Student: The target is a DUF4878 domain-containing protein from Cardiobacterium, or possibly one domain of it, and the binder is a 79-residue minibinder.

Target sequence: MKNTLHALALTLAAFIIAACGDSQPSSDPAEFIKTYVNETLNGDVEKVIAMTYFSPELLKKQNLSENEIKEKMRAATKDMRAEMEKAKGFERVIIHEVSYNDDGDKARVSFTIKMKDGNSKQDAIPLIKIDGKWRAGE

Starting binder: NPPLSPLEKLQAKVASNKELIPGFTFEVDMEDLEDVLEELGVDVDVDLDADDEALDKIVRKIAAKLFVRWLNSPDSSDN

The predicted pose of the binder on its target:
């Protein structure tokens, strides 16, 4: 029995639940990404931060600590929301496909962002499963 | 390799900033960048020499405008 890994997984799961409040990330990649995109465009940046994987590669590429990246995400979201207020804004997300890697610990979800002005954009977001929970990123 | 122009350096900084929110893959189009710079009154040569915090603020504003412009533009990329 791998008791050290087991204890860490339980602690992380409890921390994530407390950090997210009522709006908990789904174990379903499609519902997870629907929430992630909605919260990014028209929601709570703290929920987005809680749903994000801050990879060592990202930290190194940006030459920033995880806390510094979180502060920059808060500032970027504030500026994005100010611009969205000048536009007609976000309407909804339509989820299309989920694909998994062979090991089942990574996924990719494709979706369409619908804007209130009638325009739409397609994109896709990678997910990684860490300690039994999905996070956006790679 | 030839050195990047000031505009190309700014484009790269804006591209790096959008990576802080993973999962959105819009590209920084140079024509859109130039439009946003004109709208904001950004002087690339002057603002690239600003201190790090002032430059971060400008880059963040540019990235926000480009992202929302992309969201509100007609789909130009494919079928």
């Amino acid at each position: 029995m791998k008791n050290t890994l087991h204890a860490l997984a339980l602690t992380l799961a409890a921390f994530i639940i407390a950090a997210c409040g009522d709006s908990q990330p789904s174990s379903d990649p499609a519902e997870f990404i629907k929430t992630y995109v909605n919260e990014t465009l028209n929601g709570d940046v703290e929920k987005v931060i809680a749903m994000t994987y801050f990879s060592p590669e990202l930290l190194k590429k940006q030459n920033l600590s995880e806390n510094e990246i979180k502060e920059k995400m808060r500032a970027a979201t504030k500026d994005m929301r100010a611009e969205m207020e000048k536009a007609k804004g976000f309407e909804r997300v339509i989820i299309h496909e989920v694909s998994y890697n062979d090991d089942g610990d990574k996924a990719r979800v494709s979706f369409t962002i619908k804007m209130k002005d009638g325009n739409s954009k397609q994109d896709a977001i990678p997910l990684i499963k860490i300690d039994g929970k999905w996070r956006a990123g790679e | 390799n030839p050195p990047l122009s000031p505009l190309e350096k700014l484009q790269a900084k804006v591209a790096s900033n959008k990576e802080l929110i993973p999962g959105f893959t819009f590209e920084v189009d140079m024509e859109d960048l130039e439009d946003v710079l004109e709208e904001l009154g950004v002087d690339v040569d002057v603002d690239l020499d600003a201190d790090d915090e002032a430059l971060d603020k400008i880059v963040r504003k540019i990235a926000a405008k480009l992202f929302v412009r992309w969201l509100n533009s007609p789909d130009s990329s494919d079928n």

Where is the site?

Tutor: It spans target helices, including Tyr36 to Leu41 and Lys72 to Ala87, and strands carrying Ile113, Lys121 and Asp123. All structures and binding effects here are computed predictions, not experimental findings. Each round mutates the parent sequence, meaning the best binder so far.

Student: Binder Thr25 packs and hydrogen-bonds with target Asp123. Does T25I give the target a stronger partner?

Tutor: No, an equivalent one is predicted, so the parent sequence stays. Isoleucine keeps only the backbone hydrogen bond, suggesting the threonine side chain adds little.

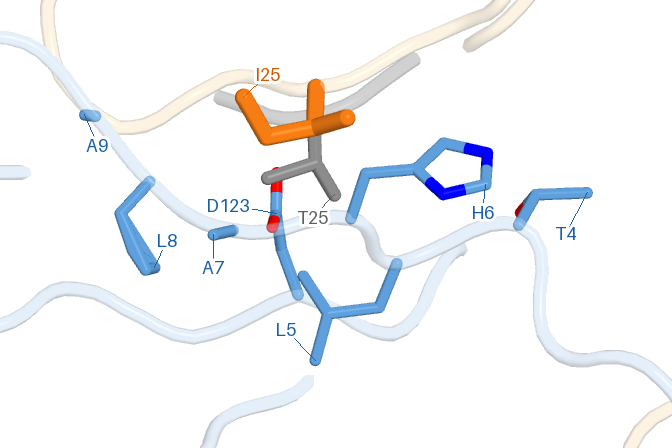
T25I near target Asp123, with the old side chain gray, the new one orange and target residues blue. Dashes in these pictures mark polar contacts in a single prediction; a bond that most other predictions lack is treated as absent in the text.

Student: Binder Glu19, in the first helix, forms a salt bridge with target Lys61. How does E19D stack up?

Tutor: Roughly level in predicted binding, and it isn't kept. The shorter acid makes the same bridge.

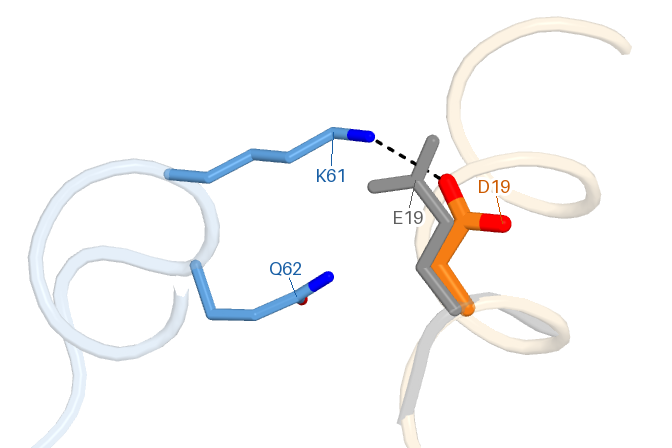
E19D beside target Lys61 and Gln62.

Student: What verdict would you give T25H, back at the loop position touching target Asp123?

Tutor: Neutral; predicted binding is flat, and threonine stays. Histidine reproduces its contacts with Asp123.

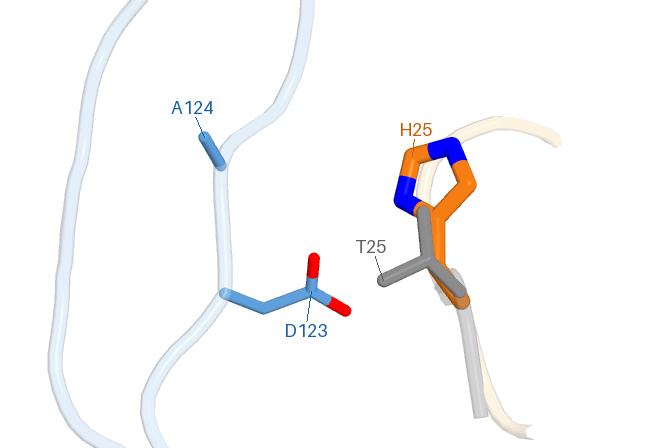
T25H beside target Asp123 and Ala124.

Student: Evaluate F24Y+V68L+P74Q. Binder Phe24 rests on target Val37, Thr40 and Ile113, Val68 on target Glu83 and Met84, and Pro74's backbone bonds to target Lys121.

Tutor: Predicted affinity decreases. Tyrosine moves to target His6, Ala7 and Leu8, leucine trades Met84 for target Ala87, and glutamine bonds to target Asn119 instead. Leaving the hydrophobic patch may hurt, but no mutation is isolated.

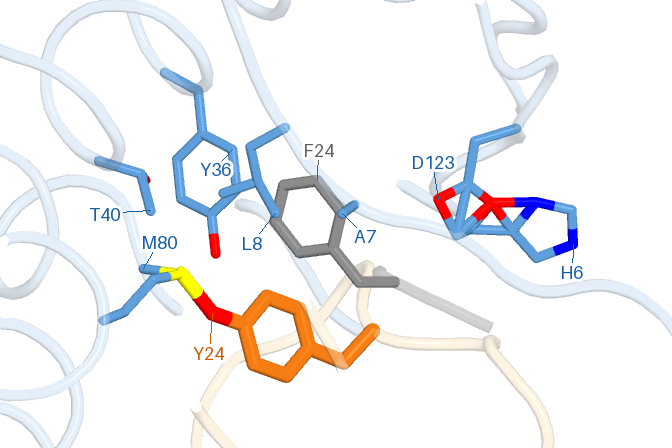
F24Y with target His6, Ala7, Leu8 and Thr40.

Student: Binder Lys65, in the fourth helix, bridges to target Glu83 but lies near the like charge of target Lys86. Does K65P make a stronger partner?

Tutor: No, a weaker one is expected. Proline still touches Glu83, but the bridge goes and the binder shifts. Losing the charge pair may matter, as may proline's tendency to disrupt helices.

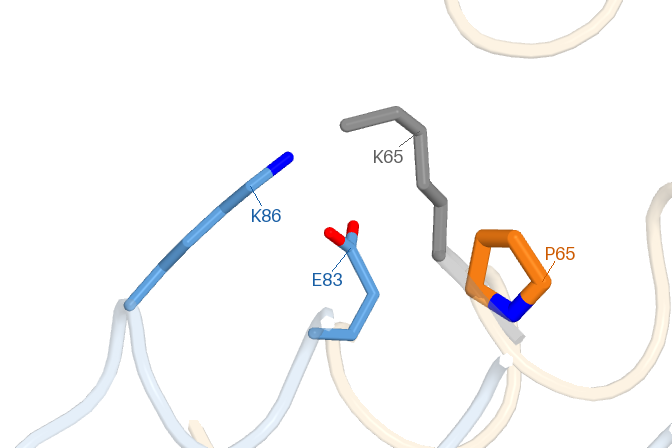
K65P beside target Glu83 and Lys86.

Student: How does F24I+N72E compare with the parent sequence? Binder Phe24 covers that hydrophobic patch, and Asn72's backbone bonds to target Asn119.

Tutor: Roughly level in the predictions, so neither is kept. The binder shifts, and isoleucine only grazes target Asp123. Glutamate keeps the backbone bond and meets target Ala87, but nears the target's negative Asp117. The contacts don't explain why losing phenylalanine's packing is tolerated here.

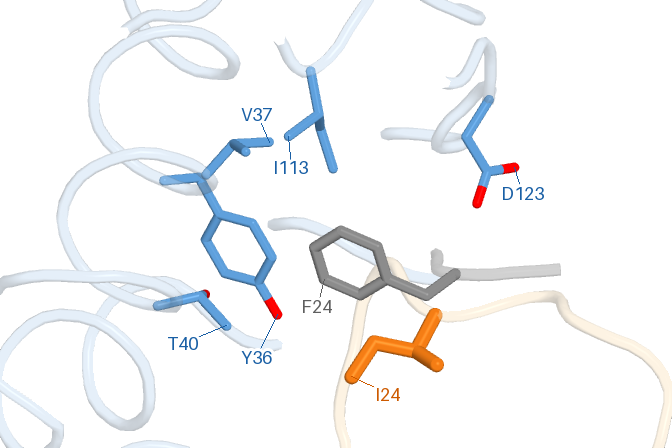
F24I with target Val37, Thr40, Ile113 and Asp123.

Student: What is your verdict on K65H+P74T, replacing residues that bond to target Glu83 and Lys121?

Tutor: Unfavourable; predicted binding goes down. Histidine hydrogen-bonds to Glu83 without a salt bridge, and threonine loses the backbone bond to Lys121. Either loss could be responsible.

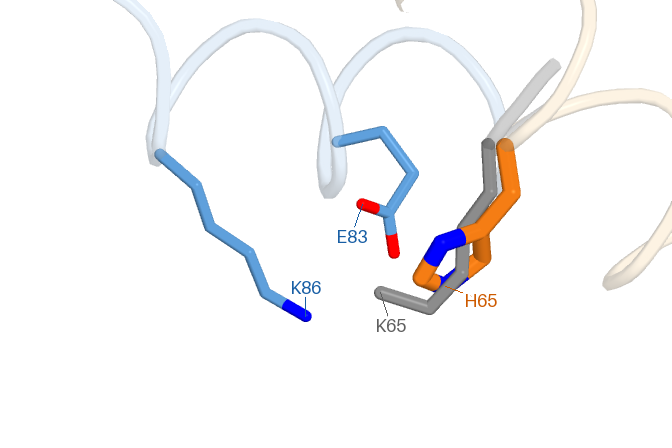
K65H beside target Glu83 and Lys86.

Student: Evaluate V68M+S76D. Binder Val68 lies against target Glu83 and Met84, while Ser76 brushes target Lys121.

Tutor: No discernible effect on computed affinity, so the parent sequence stands. Methionine keeps both of valine's partners, which may explain the tolerance, and aspartate makes no lasting contact.

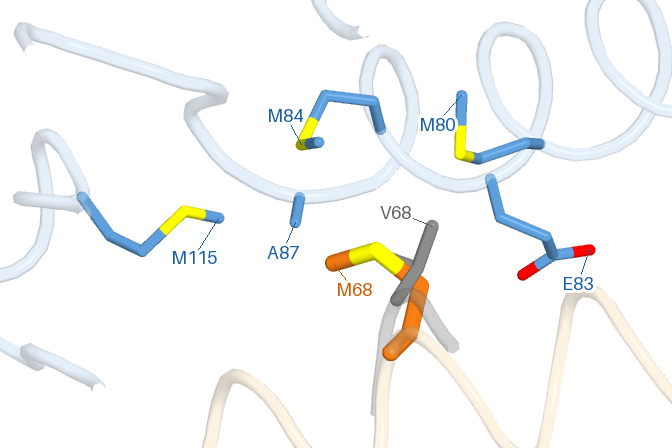
V68M with target Glu83 and Met84.

Student: Binder Glu19 pairs with target Lys61, and Ala64 sits against target Asp79. Could E19D+A64L make a stronger partner?

Tutor: No, a far weaker one is predicted. Aspartate keeps the bridge, while leucine presses on target Ala76, Asp79 and Met80. Since E19D alone is neutral, A64L is the likely cause, probably by crowding closely packed helices.

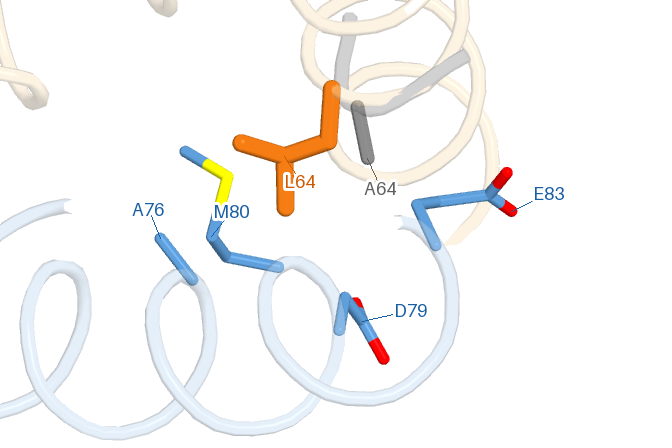
A64L with target Ala76, Asp79 and Met80.

Student: Binder Leu20 touches target Gln62 and Lys72, while binder Asp78 has no stable partner. How does L20F+D78S stack up?

Tutor: Ahead in predicted binding, and it becomes the parent sequence. Phenylalanine keeps those contacts and adds target Leu64, Ile69 and Met73, while serine stays unengaged. The ring plausibly fills a hydrophobic hollow, though the mutations aren't tested separately.

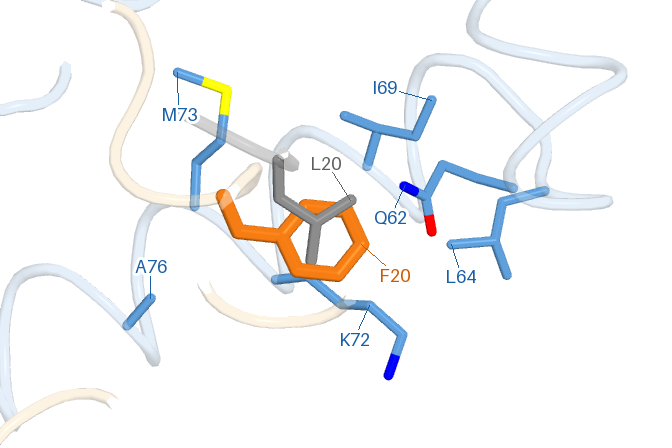
L20F with target Gln62, Leu64, Ile69, Lys72 and Met73.

Student: What verdict does S16R+I21W+R60K get? Binder Ser16 bonds to target Gln62, Ile21 touches target Ala76 and Met80, and Arg60 bridges to target Asp79.

Tutor: Neutral; modelled binding is flat, and none is kept. The new arginine's backbone bonds to Gln62, tryptophan adds a hydrogen bond to Ala76's backbone, and lysine loses the bridge. Gains and losses may cancel.

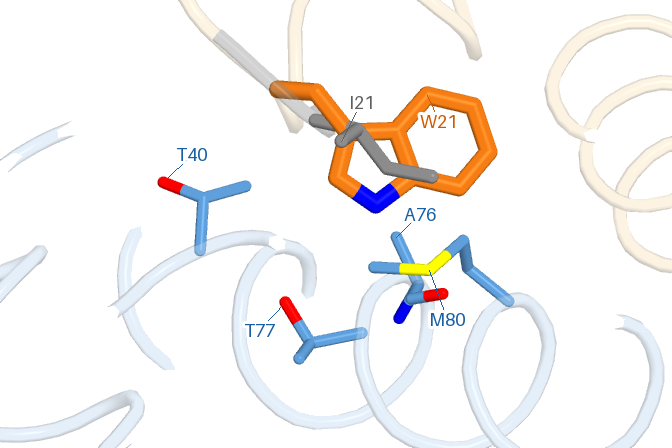
I21W with target Ala76 and Met80.

Student: Evaluate S16L+A64H, where the old residues touch target Gln62 and Asp79, respectively.

Tutor: Predicted affinity decreases sharply. Leucine lies against target Lys61 and Gln62, and histidine against target Ala76, Asp79 and Met80. This echoes A64L, suggesting binder position 64 lacks room, although S16L could contribute.

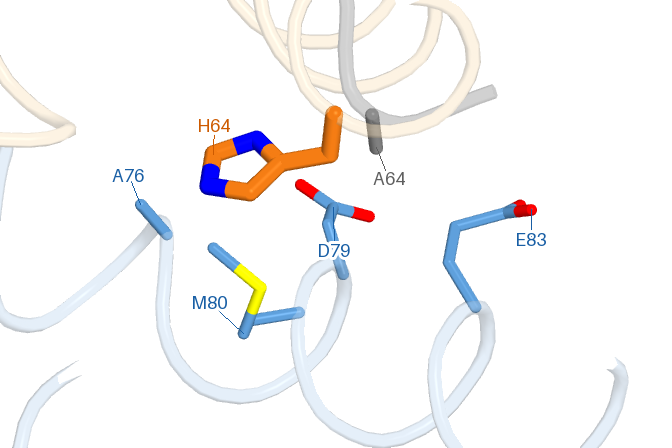
A64H with target Ala76, Asp79 and Met80.

Student: Binder Pro22, in the loop after the first helix, leans on target Met73. Does P22G give a stronger partner?

Tutor: Yes, a stronger one is predicted, and it is carried forward. Glycine only skims target Tyr36, so contacts don't explain the gain. Perhaps a more flexible loop settles more comfortably.

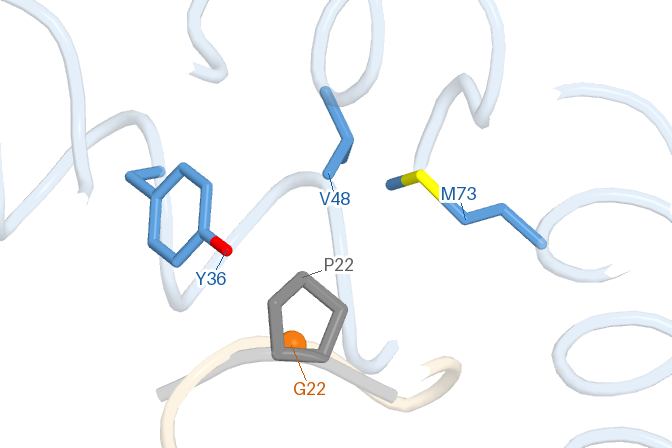
P22G with target Tyr36, Val48 and Met73.

Student: How does S16A+N17E+N72R compare? Binder Ser16 bonds to target Gln62, Asn17 grazes target Ala76, and Asn72's backbone bonds to target Asn119.

Tutor: It is predicted to come out ahead, and all three enter the parent sequence. Alanine keeps a backbone bond to Gln62, and glutamate hardly engages. Arginine lies along target Ala87 and Asn119 and bridges to target Asp117. That charge pair is a plausible reason, though it isn't isolated.

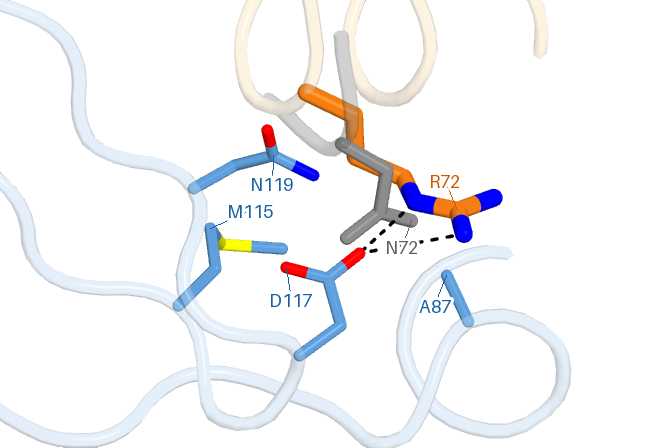
N72R with target Ala87, Asp117 and Asn119.

Student: What is the verdict on F20G+W70Y? Binder Phe20 fills its hollow, and Trp70 rests on target Lys121 and Asp123.

Tutor: Strongly unfavourable; predicted binding falls a long way. Glycine gives up the ring's packing, and neighbouring binder Glu19 loses its bridge. Tyrosine hydrogen-bonds to Asp123 but loses a backbone bond to Lys121. The emptied hollow probably matters most.

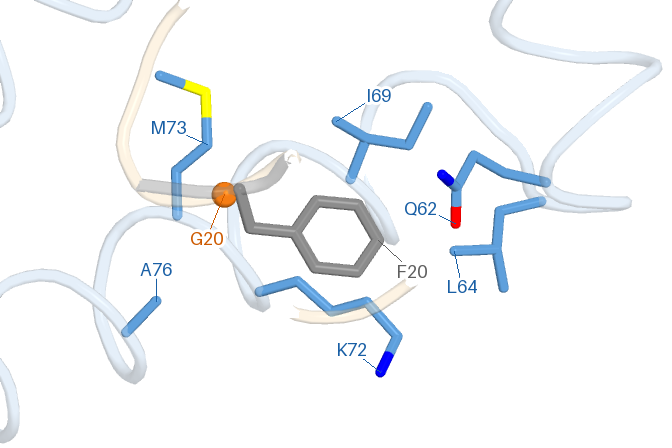
F20G with target Leu64, Ile69 and Met73.

Student: Evaluate F20H+L71D+R72E. Besides the ring in the hollow, this replaces binder Leu71, on target Met84, Ile113 and Met115, and the arginine paired with target Asp117.

Tutor: Computed affinity decreases greatly. Histidine bonds to target Gln62 but misses Leu64 and Ile69, aspartate loses leucine's contacts, and glutamate loses the bridge. Polar groups probably suit these hydrophobic surfaces poorly, but the blame can't be divided.

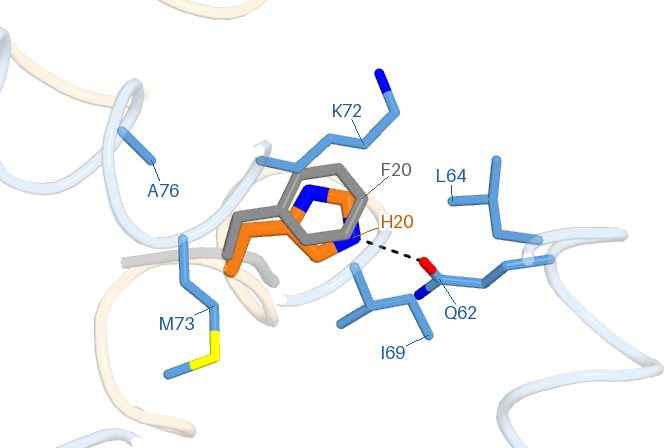
F20H with target Gln62, Leu64, Ile69 and Met73.

Student: Does E17N+F67Y+L71A make a stronger partner? Binder Glu17 brushes target Lys72 and Ala76, Phe67 touches target Leu41 and Met80, and Leu71 covers its hydrophobic patch.

Tutor: No, a weaker one is predicted. Asparagine stays peripheral, and tyrosine keeps the ring's contacts while adding target Met84. Alanine reaches only target Met115, so lost packing at binder position 71 is a reasonable suspect.

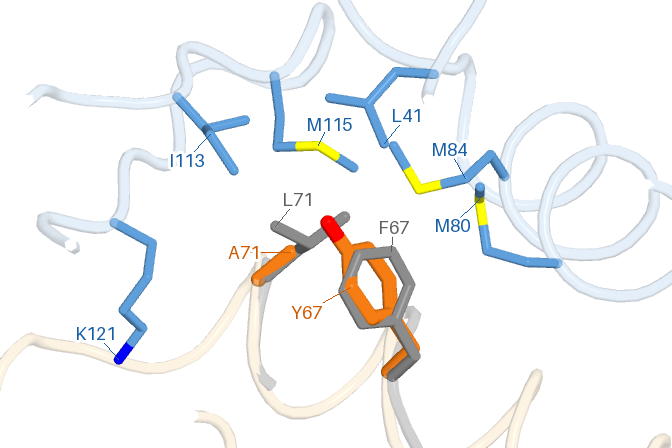
L71A and F67Y with target Leu41, Met80, Met84, Ile113 and Met115.

Student: Binder Arg60 lies across target Ala75 and Ala76 and bridges to Asp79. How does R60N stack up?

Tutor: Behind the parent sequence in predicted binding. Asparagine scarcely reaches Ala75 or Asp79, suggesting that arginine's length and charge are useful here.

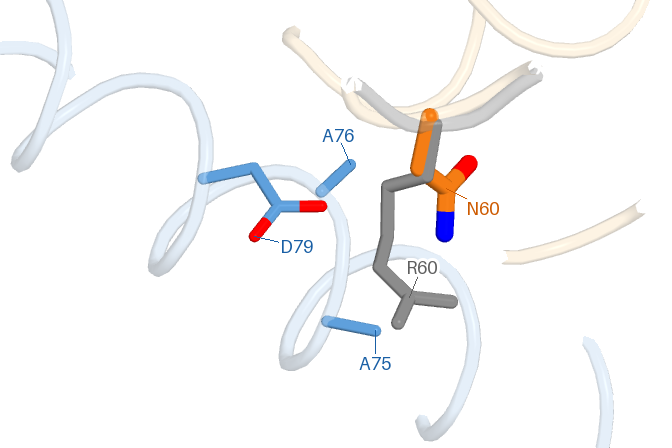
R60N with target Ala75, Ala76 and Asp79.

Student: What verdict would you give F20L+L40I+V68L? Binder Phe20 occupies the hollow, Leu40 has no regular target contact, and Val68 touches target Glu83 and Met84.

Tutor: Unfavourable; predicted binding goes down. Binder Leu20 retains only target Lys72 and Met73, isoleucine stays unengaged, and binder Leu68 loses Met84. Both packing losses may contribute.

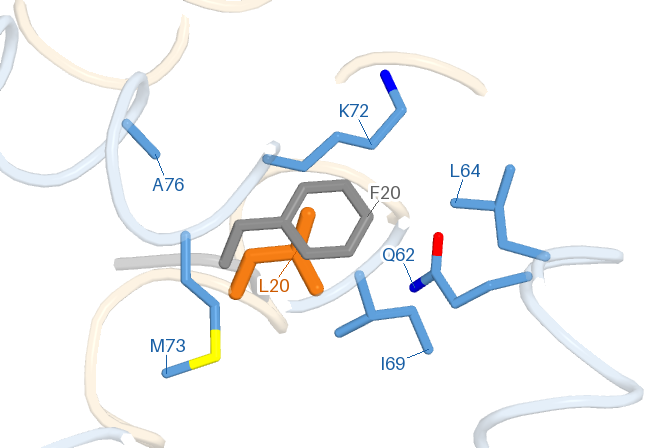
F20L with target Leu64, Ile69, Lys72 and Met73.

Student: Which design is best overall?

Tutor: The one carrying S16A+N17E+L20F+P22G+N72R+D78S. It is predicted to bind far better than the start, with a confidently modelled interface.

Its sequence: NPPLSPLEKLQAKVAAEKEFIGGFTFEVDMEDLEDVLEELGVDVDVDLDADDEALDKIVRKIAAKLFVRWLRSPDSSSN

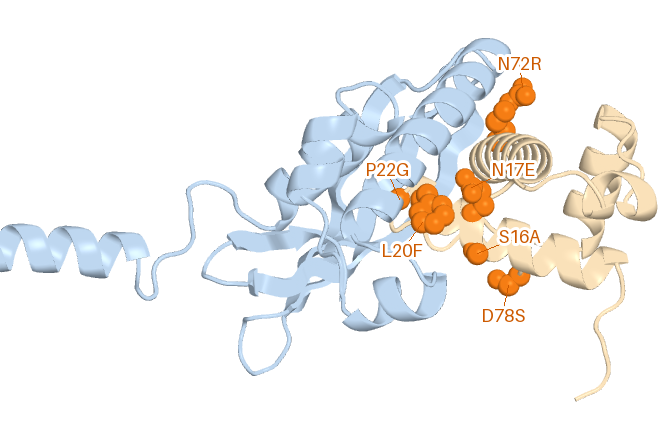
The final complex, with the target pale blue, the binder pale orange and side chains that differ from the start as orange spheres.

Student: What does this target want from a binder?

Tutor: The predictions favor phenylalanine at binder position 20, against target Leu64, Ile69 and Met73, followed by glycine in the loop at 22. On the binder's fourth helix, they favor a small alanine at 64 and a substantial hydrophobic residue such as leucine at 71, with Phe67 and Val68 extending the packing. Around that core, they favor positive side chains meeting target acids: binder Arg60 with Asp79, Lys65 with Glu83 and probably Arg72 with Asp117. Binder position 25 is tolerant, and either acid serves at 19.

They disfavor bulk at 64, proline at 65 and a short neutral residue at 60. Designs with smaller or polar replacements at 20 or 71, leucine at 68, or substitutions for binder Pro74 also fall behind, though always alongside other mutations. As position 64 suggests, touching more of the target is only expected to help where the side chain has room.